Side-chain changes in a minibinder against a Salinivibrio kushneri DUF924 protein

Target, a DUF924 family protein from Salinivibrio kushneri: MTALCKAGLAKGDDQALTPLQRVFFYLPLEHAEEETDQEEALFRFDQLRQQVSGEATAWYQQCFDYAHQHYDIIATFGRFPHRNAVMGRLSTPEERLWLSETDQHFGQG

Starting binder, a helical design of 79 residues: SEKDFLREALRKARSESKVLYEKLKRNGRLTESEFALLASSASLARTVKNLFPKYFDEFSDEDKRAYREIIRMFRENGQ

The site had a largely hydrophobic patch, where binder E2, F5, L6, L44 and F52 lay against target L20, Q21, F24 and W59. On its more polar side, binder S43 hydrogen-bonded to target H31, binder F35 met target R83 and V86, and binder R46 and F74 met target F106. All structures and binding effects described here were computed, not measured. Each mutant was built from and compared with the reference, the best design up to that point.

From what the model said, F5I+R75N likely diminished binding. Binder F5 had covered target L20, Q21 and F24, while binder R75 had only grazed target Q104 and G107. The mutant could not be placed reliably, so there were no new contacts to explain the loss. The starting design stayed the reference.

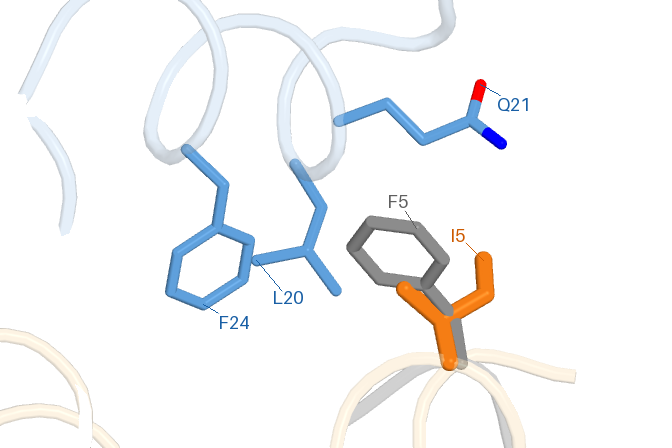
F5I beside target L20, Q21 and F24, with the old side chain gray, the new one orange and target residues blue. These views use one predicted model apiece and draw its polar contacts as dashes; the discussion ignores those that don't recur across predictions.

Tried F5T+Q79V; binding held about steady, per model, and the reference was kept. The smaller T5 only brushed target L20 and Q21, and V79 came lightly against target V86. Binder A36, A39 and S40 gained contact with target H31, which may have offset the loss of the ring.

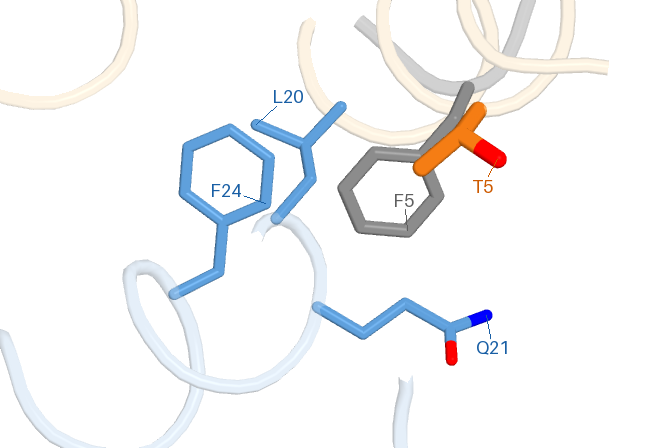
F5T with target L20, Q21 and F24.

In silico, F5A+L6M+V48T lowered affinity. All three original side chains had reached target F24, although V48 only marginally. Removing a ring and adding a hydroxyl may have left the hydrophobic patch poorly covered, but no dependable pose emerged to support this. The changes were dropped.

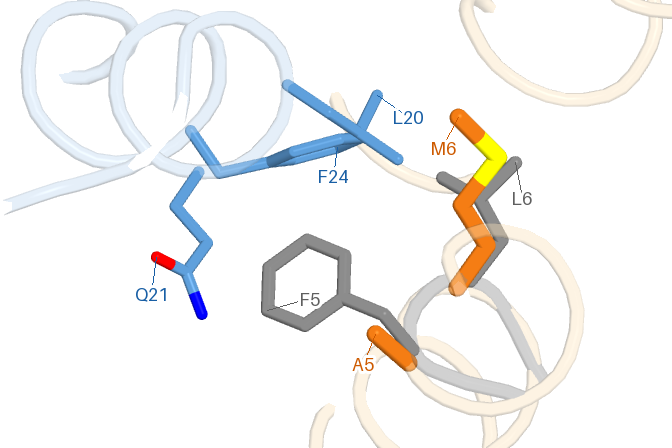
L6M and F5A, laid onto the reference pose, with target L20, Q21 and F24.

L37I+L44F seemed to leave predicted affinity about intact. I37 rested on target M1 as the leucine had. F44 kept target F24 and also reached target M1, L27 and P28, yet the broader contact brought no net benefit, and neither change was retained.

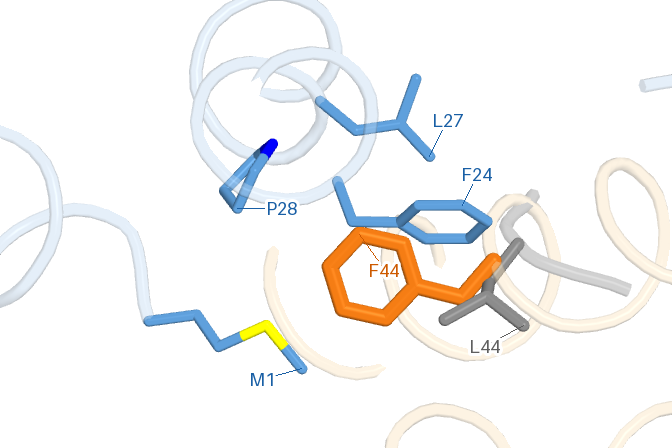
L44F with target M1, F24, L27 and P28.

According to the model, L44A likely enhanced binding. Alanine still met target F24, and binder A39 and S40 now settled against target H31. A methyl group may have let the binder's second helix seat more closely than either leucine or phenylalanine allowed. Here the gain could be assigned to a single change, and the mutant became the reference.

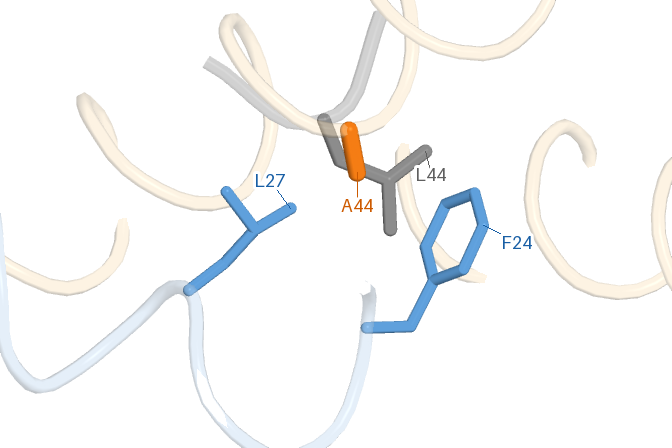
L44A with target F24 and L27.

Tried A44L+L51Y; binding dropped, per model. Y51 kept the leucine's contacts with target W59 and Q62 and added a hydrogen bond to the latter, and binder T47 gained target W59. However, binder A9 and V48 both lost target F24. Undoing the favorable alanine plausibly contributed, leaving the tyrosine's own effect unclear. The reference stood.

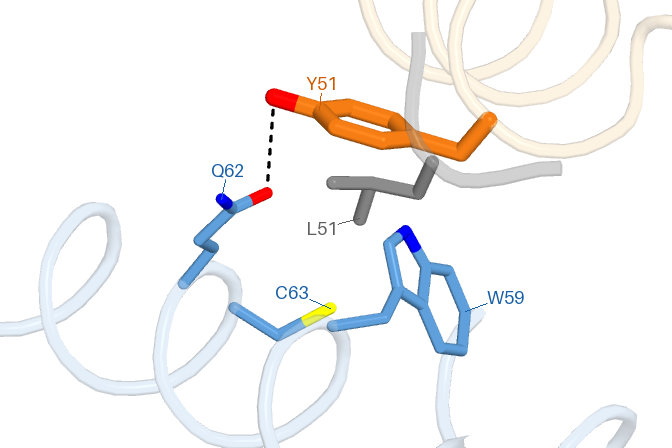
L51Y with target W59, Q62 and C63.

In silico, S40D reduced affinity for the target. Serine had sat against target H31, whereas aspartate only skimmed target M1, L27, P28 and H31, and binder A39 lost its contact with that histidine too. A carboxylate is costly to strip of water and probably suited these mostly nonpolar neighbors poorly. S40 was kept.

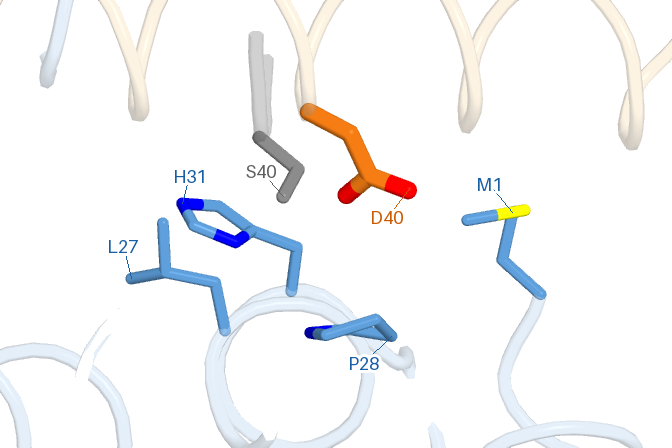
S40D with target M1, L27, P28 and H31.

F35Y+L51H seemed to enhance predicted affinity greatly. Where F35 had lain on target R83 and V86, Y35 lay on target V86 and M87 and hydrogen-bonded to the V86 backbone. H51 kept target W59 but not Q62, and binder T47 gained that tryptophan. A hydroxyl anchoring an already packed ring offered a plausible explanation, though neither change was tested alone. Both entered the reference.

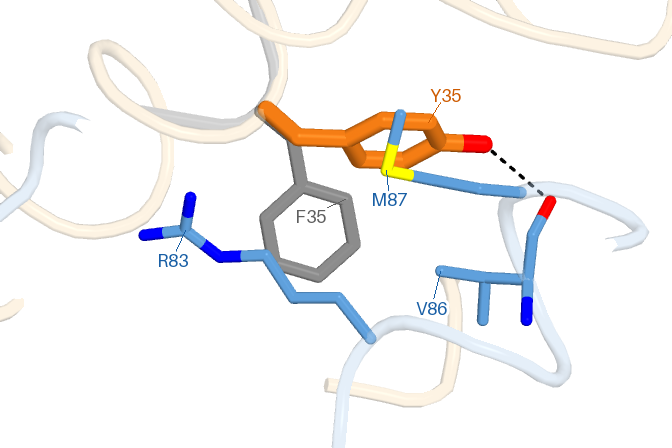
F35Y with target R83, V86 and M87.

The model indicated that V48F+F74Y likely diminished binding sharply. Despite its size, F48 made less contact with target F24 than valine had. Y74 gave up target G107 and Q108 for a glancing contact with target H82. Both larger side chains may have fitted poorly, and a hydrogen bond gained between binder S43 and target H31 did not compensate. The mutant was set aside.

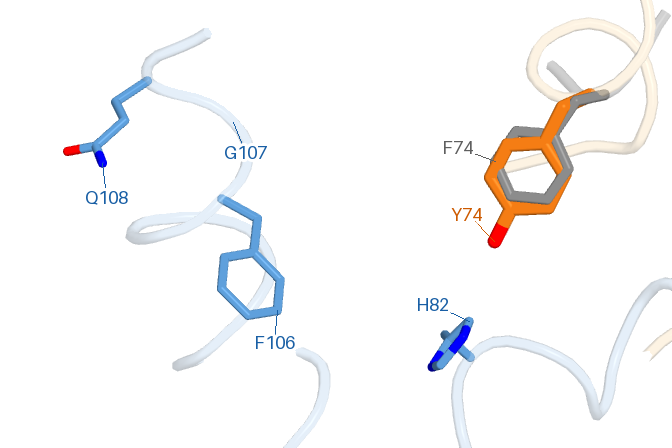
F74Y with target H82, F106, G107 and Q108.

Tried S43D+T47I; binding rose, per model. In the reference, S43 had been only loosely engaged. D43 packed against target L27 and Y66 and hydrogen-bonded to target H31 and Y66, despite the like charge of nearby target E30. I47 kept target F24 and W59, offering those rings a wholly nonpolar side chain. Binder S40 also gained target P28, and binder R46 bonded to the backbone of target F106. Either change could have helped, and both were carried forward.

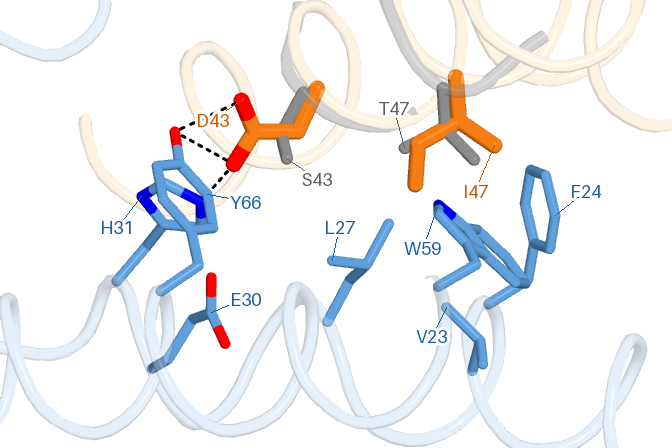
S43D and T47I with target F24, L27, E30, H31, W59 and Y66.

In silico, D43N+H51V lowered affinity substantially. N43 removed the charge repulsion and hydrogen-bonded to target E30 and H31, but let go of target L27 and Y66. V51 touched target W59, Q62 and Y66. Although binder R46 and I47 gained contacts, binder E32, Y35 and A36 lost packing against target E33, M87 and H31 respectively, suggesting that the start of the second helix had loosened. Neither change was kept.

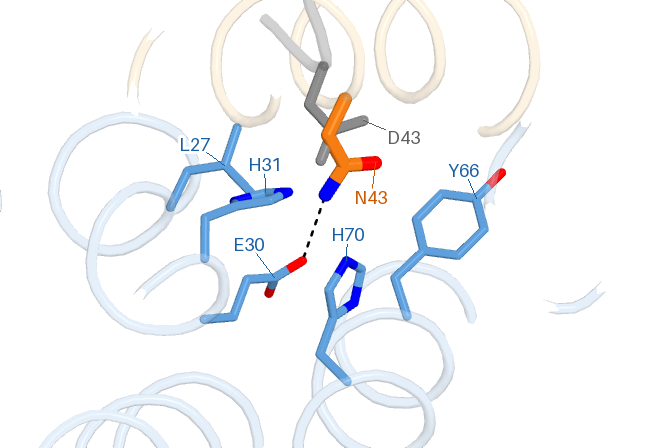
D43N with target L27, E30, H31 and Y66.

F5R+I47M+F74L seemed to diminish predicted affinity severely. Neither R5 nor L74 held a lasting contact where the phenylalanines had been packed. M47 left target F24 and W59 for L27, C63 and Y66, and binder R46 lost its bond to target F106. With several parts of the interface disturbed together, the loss could not be apportioned. The reference was unchanged.

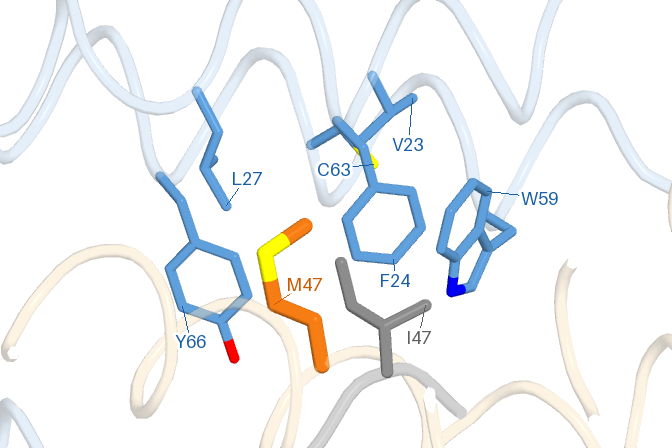
I47M with target F24, L27, W59, C63 and Y66.

From what the model said, A36E+H51Y likely weakened binding. E36 retained target H31, added target A32 and hydrogen-bonded to target T2, while Y51 lay on target W59 as histidine had. Binder E32 lost its packing against target E33. Another acid near these glutamates may have been unfavorable, but the contacts did not clearly explain the result. The mutant was discarded.

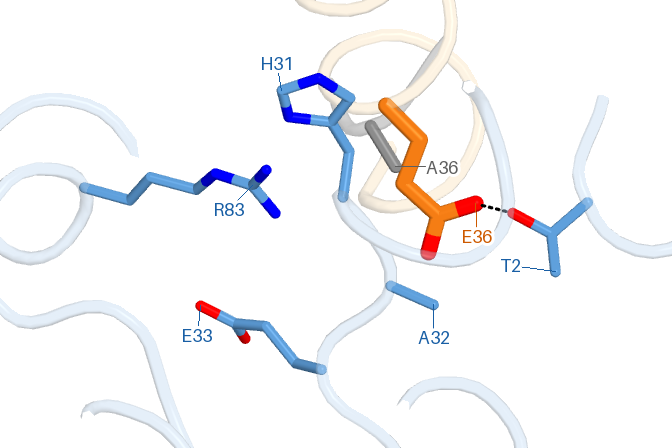
A36E with target T2, H31, A32 and E33.

Tried F5L+E16Q+S40P; binding fell steeply, per model, and no trustworthy complex was obtained. S40 had rested on target P28 and H31, F5 had covered the hydrophobic patch, and E16 had scarcely reached target M1. Proline lacks the backbone NH that a helix needs and may have distorted the second helix, although its effect was not isolated. None of these changes went forward.

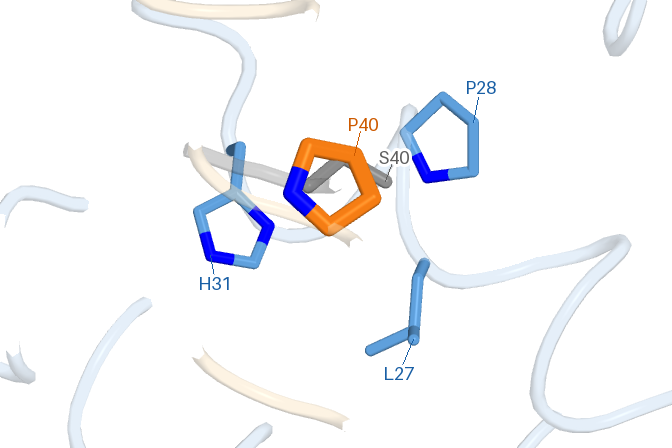
S40P with target L27, P28 and H31.

In silico, R29F+G78L lowered affinity by a wide margin. Both binder loop residues had lightly touched the target around V86, and neither replacement made steady contact. The pose shifted: binder Y35 lost target M87, binder V48 lost target F24, and binder R46 lost its bond to target F106. The loops may have needed a polar side chain or glycine's flexibility to keep their shape. The reference was retained.

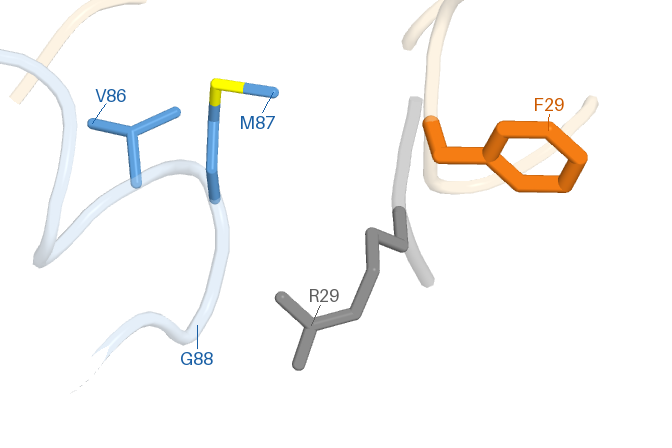
R29F with target V86, M87 and G88.

D43Q+F52L seemed to leave modelled affinity roughly intact and was not adopted. Q43 hydrogen-bonded to target E30 and H31, as asparagine had, but also preserved aspartate's packing against target L27 and Y66. That packing may therefore have mattered more than the charge. L52 kept target L20 but lost target W59, to which binder H51 now hydrogen-bonded. Binder F5 and S40 lost target L20 and P28 respectively.

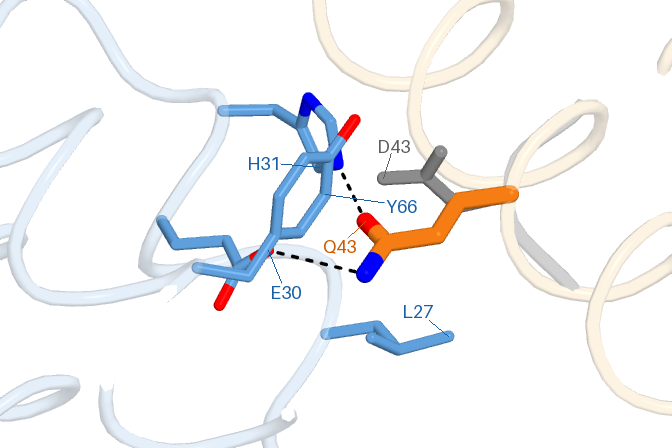
D43Q with target L27, E30, H31 and Y66.

By the model's account, F5K+I47F likely diminished binding greatly. Both original residues had lain on target F24, with I47 also on target W59. A charge facing the hydrophobic patch or a bulky ring crowding it could have been responsible, but the pose was too uncertain to tell. Both changes were dropped.

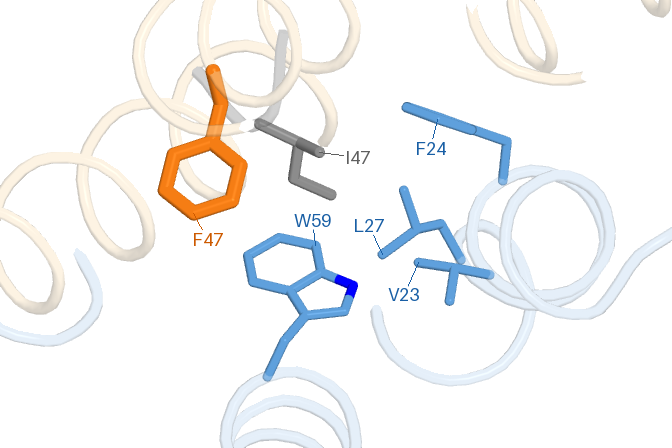
I47F with target V23, F24, L27 and W59.

Tried K25E+S41N+I71M; binding rose, per model. None of these binder positions had steady contact with the target before or after. Elsewhere, binder Q79 gained packing and a hydrogen bond with target R83, while binder S40 lost target P28. The benefit was presumably indirect, and the contacts did not show which change produced it. All three were kept.

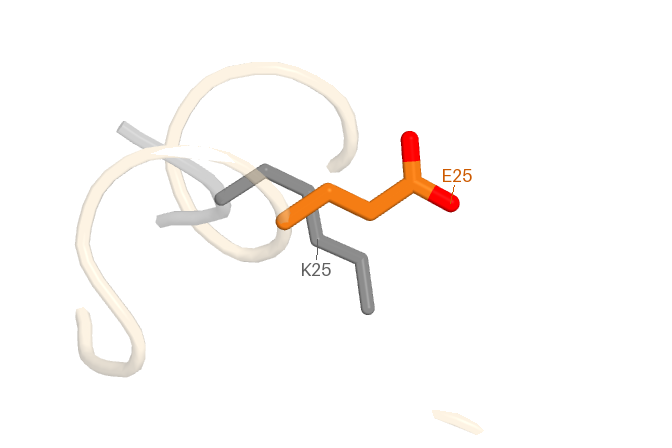
K25E, with no target residue near enough to be drawn.

That mutant was the best design overall, carrying K25E+F35Y+S41N+S43D+L44A+T47I+L51H+I71M. It had a confidently modelled interface and was predicted to bind far better than the start.

Final binder: SEKDFLREALRKARSESKVLYEKLERNGRLTESEYALLASNADAARIVKNHFPKYFDEFSDEDKRAYREIMRMFRENGQ

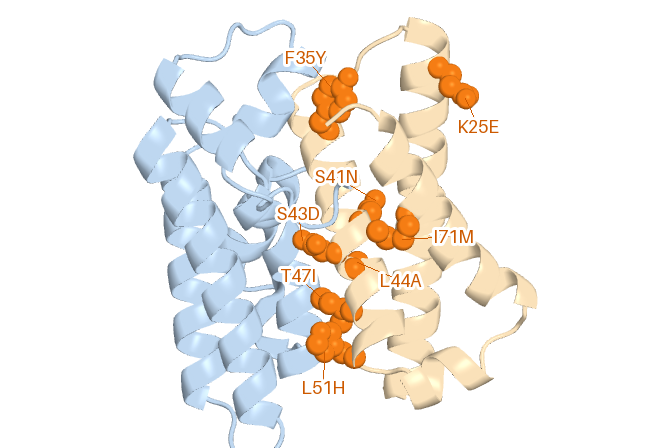
The whole final complex, with the target pale blue, the binder pale orange and side chains that differ from the start as orange spheres.

The predictions favored nonpolar cover for target L20, F24 and W59, supplied by binder F5, L6, A9, A44, I47, V48 and F52, with H51 against the tryptophan. The clearest single preference was for alanine over leucine at binder position 44. Phenylalanine was the safest choice at position 5, although it was never changed alone and one mutant with threonine there held level.

Around target H31, they favored small side chains at binder positions 36, 39 and 40, and at 43 a polar one, aspartate or perhaps glutamine, able to hydrogen-bond to the histidine while lying against target L27 and Y66. The rest of the interface rested on binder Y35 against target V86 and M87, binder F74 against target G107 and Q108, binder R46 bonded to the backbone of target F106, and binder E32 and Q79 paired with target R83.

The predictions disfavored aspartate at binder position 40. With less certainty, because the changes came in combination, they also argued against proline there, positive charge at 5, bulkier residues at 47 and 48, tyrosine or valine at 51, replacing F74, and large hydrophobic residues at loop positions 29 and 78. Extra contacts at one position often brought no predicted gain, particularly when packing was lost elsewhere along the interface.